Designing a minibinder against a Cellvibrionaceae acyl-CoA thioesterase

The site on this acyl-CoA thioesterase from Cellvibrionaceae poses a mixed chemical problem. An exposed strand edge offers backbone hydrogen bonds, while the helices and loops around it mingle hydrophobic side chains with polar and charged ones. A binder has to cover the greasy surfaces without burying polar groups that have no partner.

Target sequence: MSIDIITPRFCETDALGHINNVSYAAWLEQGRTGFFTRNAPHKHSPLMLVKLEINYRHESFHGTDVEVHTHLTKLGNSTFTLAQTIFQKQVVVVEAISVLVRFDSQNKRSLPFDDVSRAHWSALLK

Starting minibinder, 86 residues: GSSSPFSSPKVGSTEIIDPKIIEIDGKPYIQATFRVKQGDEEREATLILDFDTGELVDAKSDNPSFIKEAYEMMKYIFRLYYPKSN

Backbone model:
Amino acid sequence: MSIDIITPRFCETDALGHINNVSYAAWLEQGRTGFFTRNAPHKHSPLMLVKLEINYRHESFHGTDVEVHTHLTKLGNSTFTLAQTIFQKQVVVVEAISVLVRFDSQNKRSLPFDDVSRAHWSALLK
Amino acid sequence: GSSSPFSSPKVGSTEIIDPKIIEIDGKPYIQATFRVKQGDEEREATLILDFDTGELVDAKSDNPSFIKEAYEMMKYIFRLYYPKSN
């Protein structure tokens, strides 16, 4: 589990002052990057996104920080499933699910977890 | 009229459908379809990006104004596909 605190910028809003879809995608990416930076070994494989679903639950606004919560919900043979929630003032504004595959970019193939890596990541399942 | 380059979120969803690596003339590309459902609106775009640079090579959509939004979102997905070493 990890939490990223983001200060929304005025440029991330539309004419009505609501945060736009592209900004939510950016915040979710920052949360995923934060999760892997905090929890991955110093060397890790590239990742490829194979599923992203973003559910918009409530508008949010510039002027109040947001929290992006990211946690690991599932490990497949070569995949991570992450669940993410964006809060502003304790209101859920976005929920998202992403599936990322460990990827060998030279051979263009998925990279299964070995026993050590699986054990490491399994301890973070929520 | 002309739509904003980025829409305000209403209750709804964005999905990335069938992302895959394809090969054209020996070079790799990423193909993916974006579908957004918000309120009564649905928008969809299929994008092809250069695997190495992330630049948009091709796009197809019944809603051409959505292509820019989909491409901007894909940059954050493409960045995850090739995480930089620290």
């Amino acid at each position: 589990m990890s939490i990223d605190i983001i200060t929304p910028r005025f440029c991330e809003t539309d004419a009505l002052g609501h945060i736009n879809n592209v900004s939510y995608a950016a915040w979710l990416e920052q949360g995923r990057t934060g999760f892997f930076t905090r929890n991955a070994p110093h060397k890790h494989s590239p990742l490829m996104l194979v599923k992203l679903e973003i559910n918009y639950r409530h508008e949010s606004f510039h002027g109040t920080d947001v929290e992006v919560h990211t946690h690991l919900t599932k490990l497949g043979n070569s995949t991570f499933t992450l669940a993410q929630t964006i809060f502003q003032k304790q209101v859920v504004v976005v929920e998202a699910i992403s599936v990322l595959v460990r990827f060998d970019s030279q051979n263009k193939r998925s990279l299964p977890f070995d026993d050590v890596s699986r054990a490491h990541w399994s301890a973070l399942l929520k | 009229g002309s739509s904003s380059p980025f829409s305000s979120p209403k209750v709804g969803s964005t999905e990335i459908i069938d992302p895959k690596i394809i090969e054209i003339d020996g070079k790799p590309y990423i193909q993916a379809t974006f579908r957004v459902k918000q309120g009564d609106e649905e928008r969809e775009a299929t994008l092809i990006l250069d695997f190495d640079t992330g630049e948009l090579v091709d796009a197809k959509s019944d809603n051409p104004s959505f292509i820019k939004e989909a491409y901007e979102m894909m940059k954050y997905i493409f960045r995850l596909y090739y995480p930089k070493s620290n």

Every structure, contact and shift in binding described here is computed, and none is measured.

At the start, the binder's first strand pairs with the target strand carrying L52, I54 and Y56. Its helix lies across target V22, A25 and E29, and its N-terminal loop reaches target D14 and N21. Each design below changes binder residues in the working design, meaning the best so far, and replaces it only if predicted to bind better.

1. What do I16M and Y81F do to the strength of the complex? Prediction: They strengthen it. On the binder's first strand, M16 keeps the backbone hydrogen bond to target L52 and spreads over target L49, V50 and K51, whereas isoleucine rests on L52. In a loop, F81 meets target L47 just as tyrosine does. Methionine's longer, flexible reach is a plausible cause, though neither change is tested alone. Both enter the working design.

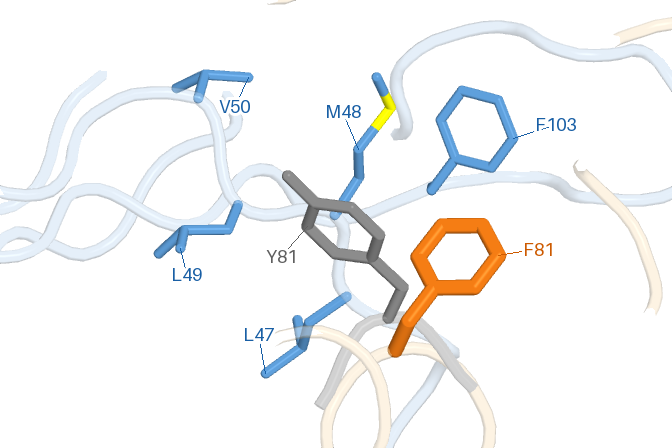
Y81F near target L47, M48 and L49, with the old side chain in gray, the new one in orange and target residues in blue. Each close-up shows one of several predicted models, with close polar atoms joined by dashes; only those that persist from model to model count as bonds in the text.

2. Is the variant with S13T, E15R and S85P a stronger or weaker binder than the working design? Prediction: Stronger. On the first strand, E15 holds a negative charge close to target E53, and R15 turns that encounter into a salt bridge. Where serine only brushes the target, binder T13 touches target E53 and hydrogen bonds to N55. Loop position 85 has no lasting contact either way. Better polar matching probably helps, and all three changes are kept.

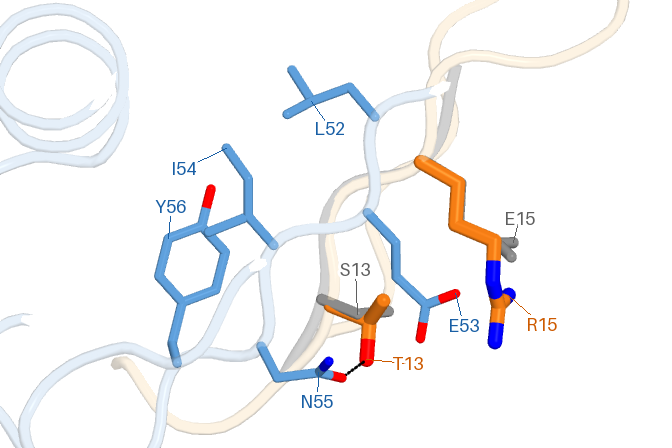
S13T and E15R beside target E53, I54 and N55.

3. Is binding better after T14I and R15A, or not? Prediction: No, it is far worse. Binder I14 keeps its backbone pairing with target I54 but has no hydroxyl to bond with target Y56, and A15 gives up the salt bridge to target E53. The binder shifts, and its helix loses contacts with target V22 and E29. Either missing polar link could be responsible.

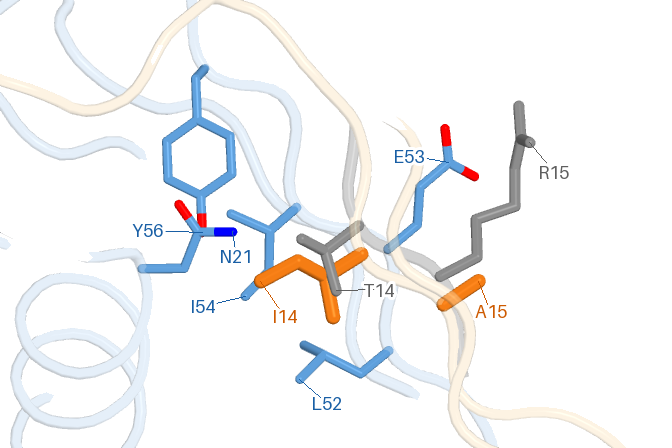
T14I and R15A with target E53, I54 and Y56.

4. What does T14I alone do to the strength of the complex? Prediction: It weakens it greatly. Isoleucine touches target N21 and Y56, but threonine's hydrogen bond to Y56 and its packing against I54 disappear, as does binder M16's contact with target K51. Both side chains are branched and suit strands, so the hydroxyl is probably what matters here.

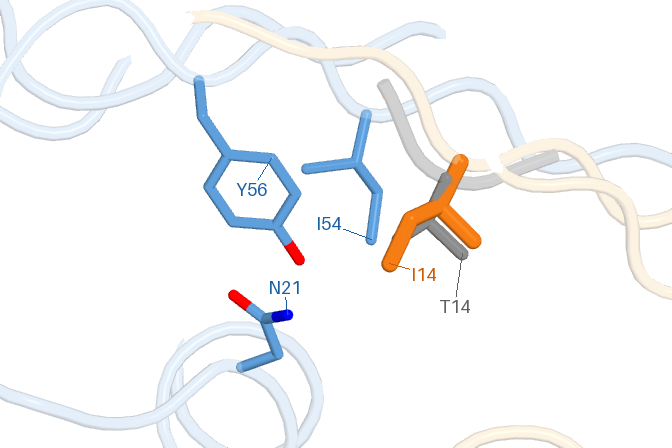
T14I among target N21, I54 and Y56.

5. Is the K10V variant a stronger or weaker binder than the working design? Prediction: Neither, it is about on par. In the N-terminal loop, K10 leans on target E59, while valine finds no regular partner. That contact seems to contribute little despite the opposite charges. The working design retains K10.

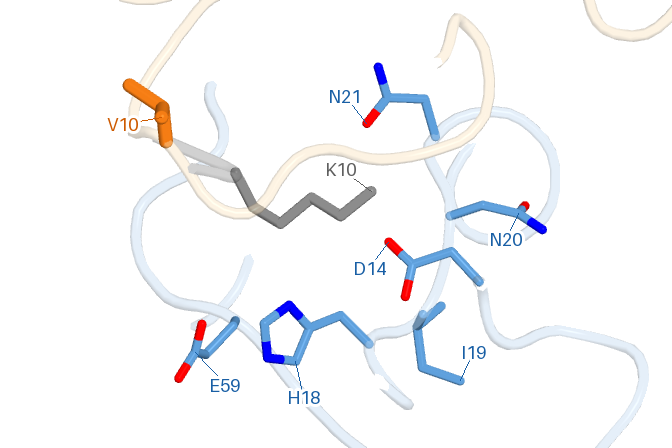
K10V with target H18, I19 and E59.

6. Is binding better after T14F, P28K and E69R, or not? Prediction: No, it is worse. F14 covers target I54 and Y56 but lacks the hydrogen bond to Y56. On the second strand, K28 brings a positive charge next to target K108, and in the helix R69 loses glutamate's hydrogen bond to target N21. The binder moves, and a new salt bridge from its E23 to target K108 apparently cannot offset these possible costs.

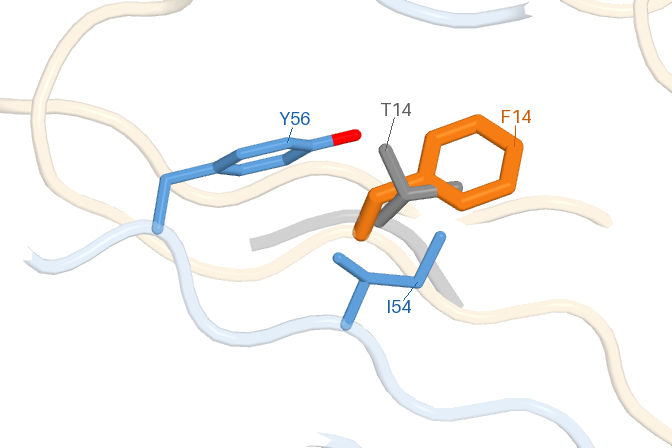
T14F next to target I54 and Y56.

7. What does F51H do to the strength of the complex? Prediction: Nothing notable. Binder F51, in a loop, lies against target F103 and K108. The more polar histidine lets go of both, while binder M16 gains contact with target L52. Either the loop contact is dispensable or the gain balances it. F51 stays.

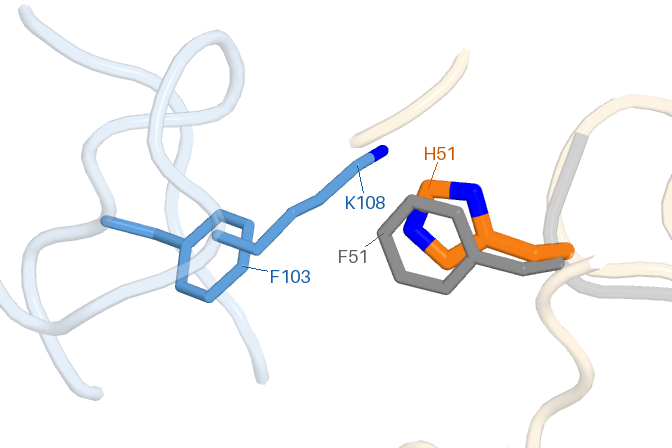
F51H with target F103 and K108.

8. Is the variant with K10N, M16F and E69V a stronger or weaker binder than the working design? Prediction: Much weaker. N10 trades contact with target E59 for a hydrogen bond to the backbone of target I19. The rigid F16 ring stays on target V50 and K51 but leaves L49, and V69 cannot form the side-chain bond to target N21. Binder I21 also parts from target M48. The loss cannot be assigned to one change.

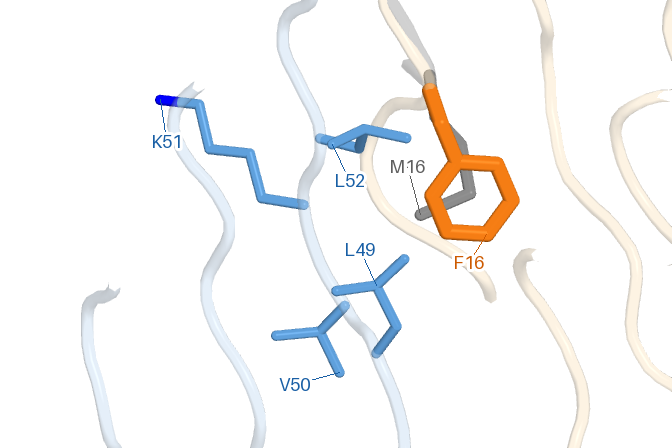
M16F along target L49, V50, K51 and L52.

9. Is binding better after E69R and I77L, or not? Prediction: No, it is worse. Both positions lie in the helix. L77 meets target L49 and L52 as isoleucine does, whereas R69 drops the hydrogen bond to target N21 and only grazes V22. The lost bond is the more visible explanation, although leucine's different shape could also matter.

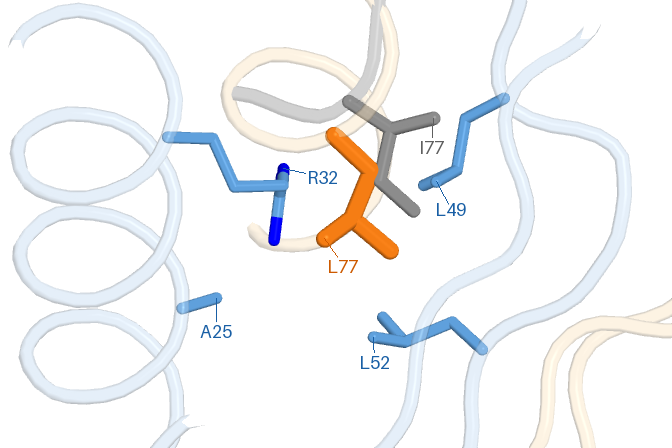
I77L near target A25, R32, L49 and L52.

10. What does M16Y do to the strength of the complex? Prediction: It strengthens it. Y16 leaves methionine's place along target L49 to L52 and lies against E53, and the strand pairing slips by one residue. Binder R15 now pairs with target I54 in place of T14, and I17 takes over the pairing with target L52. Binder T14 hydrogen bonds to target N55 instead of Y56, while R15 exchanges its salt bridge for hydrogen bonds to target N21 and Y56. In the N-terminal loop, S4 gains a bond to target N20, and F6 settles against N20 and V22. The benefit probably comes from this whole rearrangement. Y16 joins the working design.

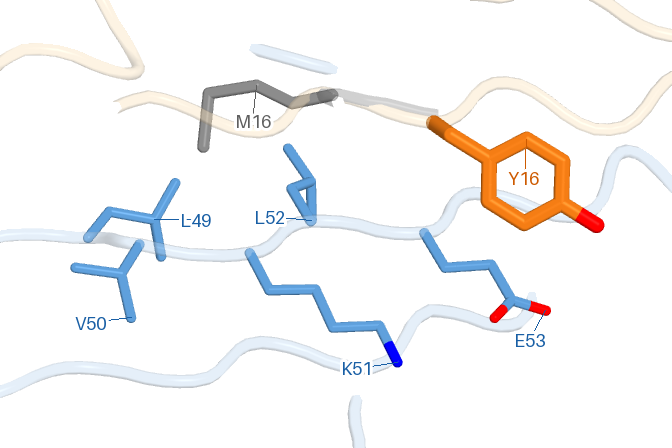
M16Y along the target strand from L49 to E53.

11. Is the variant with S3Y, P9T and T13G a stronger or weaker binder than the working design? Prediction: Much weaker. The small S3 fits against target F10 and C11 and bonds to the C11 backbone, while bulky Y3 lies by target D14 and A15. T9 bonds to target N21 but loses proline's contact with Y24. G13 keeps its backbone pairing with target Y56 but has no side chain to cover it. Lost packing and a floppier backbone may both contribute.

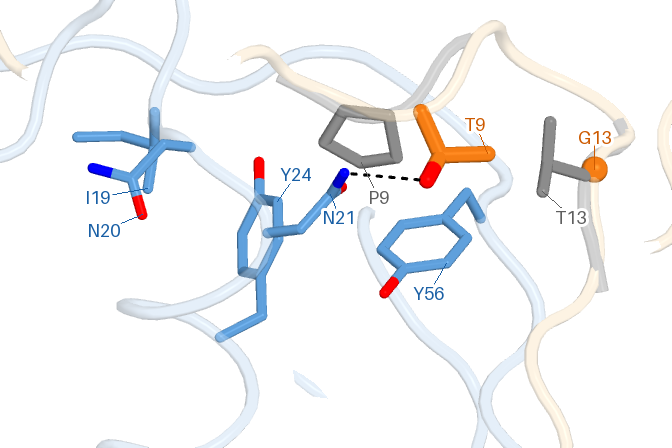
P9T and T13G with target N21, Y24 and Y56.

12. Is binding better after S4N, Y16M and I21V, or not? Prediction: No, it is worse. The earlier strand pairing returns, with binder M16 opposite target L52 and binder T14 opposite target I54. N4 loses serine's bonds to target T13 and N20, binder F6 and S7 lose contacts too, and the shorter V21 reaches target M48 but not F103. This fits a link between Y16 and the seating of the loop, without isolating it.

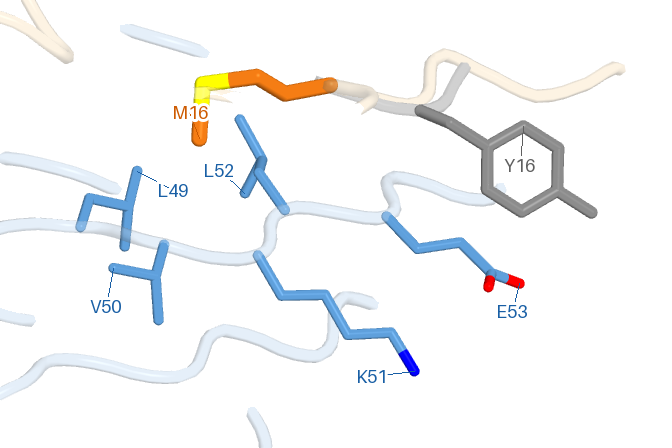
Y16M beside target L49, K51, L52 and E53.

13. What do S2N, T14M and E69Q do to the strength of the complex? Prediction: They weaken it. N2 loses serine's hydrogen bonds to the backbone of target T13 and A15. M14 gives up the bond to target N55 and moves onto L52, I54 and Y56 as the binder shifts. Q69 loses the bond to target N21, and binder S4 and F6 release target N20. With several polar links gone together, the cause is uncertain.

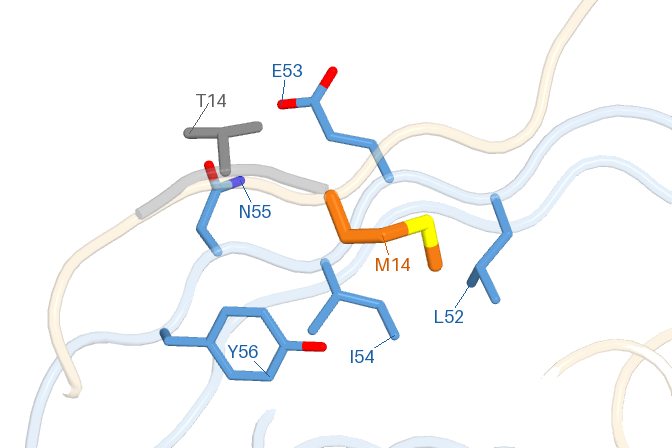
T14M with target L52, I54, N55 and Y56.

14. Is the variant with E69Q, R79V and L80P a stronger or weaker binder than the working design? Prediction: Weaker. Q69 only skims target N21. Just past the helix, V79 removes arginine's salt bridge with target E29, and P80 touches E29 where leucine touches target M48. Leaving that acid without its positive partner is a likely cost, and proline may also constrain the loop.

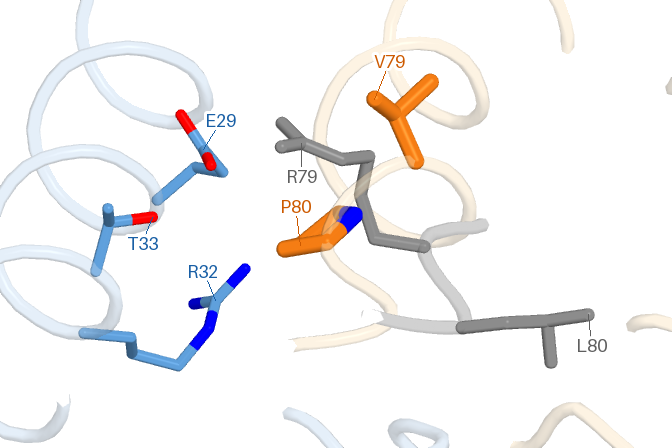
L80P and R79V near target E29, R32 and T33, with the old binder overlaid on the new pose.

15. Is binding better after T14M and M73I, or not? Prediction: No, it is worse. M14 still touches target N55 but loses the hydrogen bond to it and the contact with E53. In the helix, I73 covers target V22 and A25 as methionine does, though nearby binder Y76 loses touch with target E29. The missing hydroxyl, a branched side chain in the helix, or both could explain this.

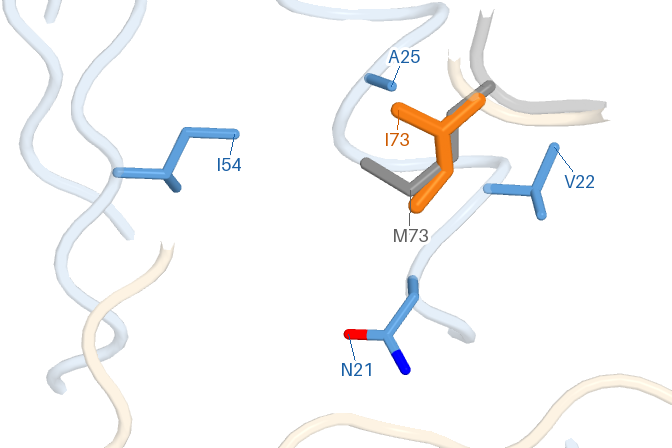
M73I near target N21, V22 and A25.

16. What does I77N do to the strength of the complex? Prediction: It weakens it. I77 extends from the helix to target L49 and L52. Asparagine keeps the L49 contact and hydrogen bonds to target R32 but leaves L52. Binder Y76 also loses its links to target A25 and R32, and binder R15 its bond to target Y56. The leucine patch appears to favor a hydrocarbon side chain over a polar amide.

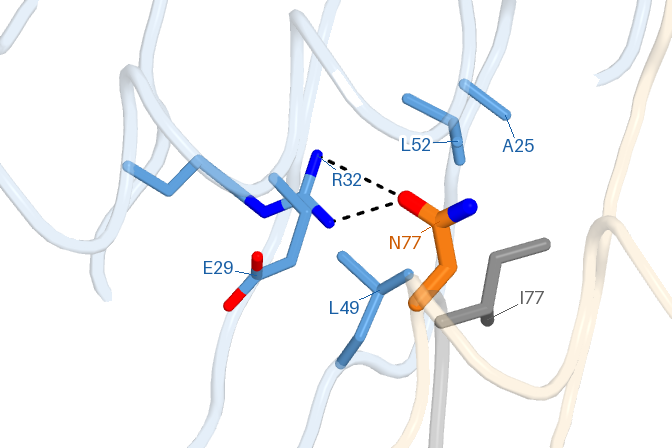
I77N among target A25, R32, L49 and L52.

17. Is the variant with T14M and P19A a stronger or weaker binder than the working design? Prediction: Weaker. M14 stays against target E53 and N55, again without the hydrogen bond. Farther along the strand, A19 has the backbone NH that proline lacks and swaps packing against target V50 for a backbone bond. Binder P5 and D18 gain contacts, but S4 and F6 leave target N20 and E69 loses its bond to target N21. The losses seem to outweigh the gains.

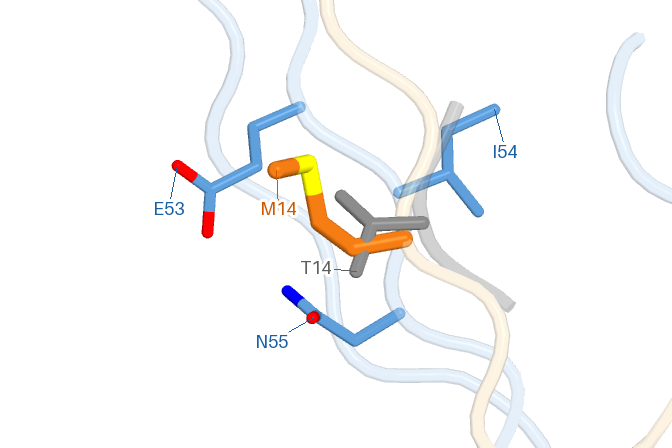
T14M beside target E53, I54 and N55.

The best design overall is design 10, which carries S13T, E15R, I16Y, Y81F and S85P relative to the start. It is predicted to bind far better than the starting minibinder, and its interface is modelled with confidence.

Final sequence: GSSSPFSSPKVGTTRYIDPKIIEIDGKPYIQATFRVKQGDEEREATLILDFDTGELVDAKSDNPSFIKEAYEMMKYIFRLFYPKPN

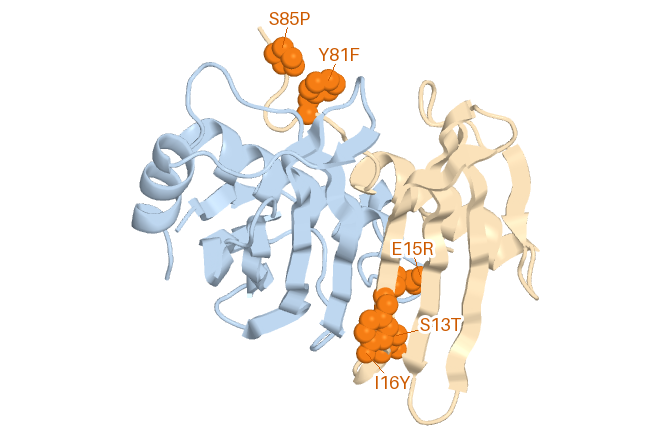
The whole final complex, with the target in pale blue, the binder in pale orange and side chains that differ from the start as orange spheres.

For this target, the predictions favor a binder strand that pairs with target L52 to Y56 and also offers side-chain hydrogen bonds. Threonine at binder position 14 bonds to the target in either strand alignment, and every design with a hydrophobic replacement fares worse, though only T14I is tested alone. Tyrosine is favored at 16, where it accompanies a shifted pairing in which binder R15 reaches target N21 and Y56.

Around that strand, the predictions favor a hydrophobic side chain at binder position 77 against target L49 and L52, with binder M73 and Y76 covering target V22 and A25. Evidence from combined changes also supports small hydrogen-bonding serines at binder positions 2 to 4, proline at 9 against target Y24 and Y56, glutamate at 69 for target N21, and arginine at 79 for target E29. Binder positions 10 and 51 each tolerate the change tested alone. The predictions argue against placing like charges beside target E53 or K108, removing the hydroxyl at 14, putting a polar group on the leucine patch, or loosening the N-terminal loop from target N20.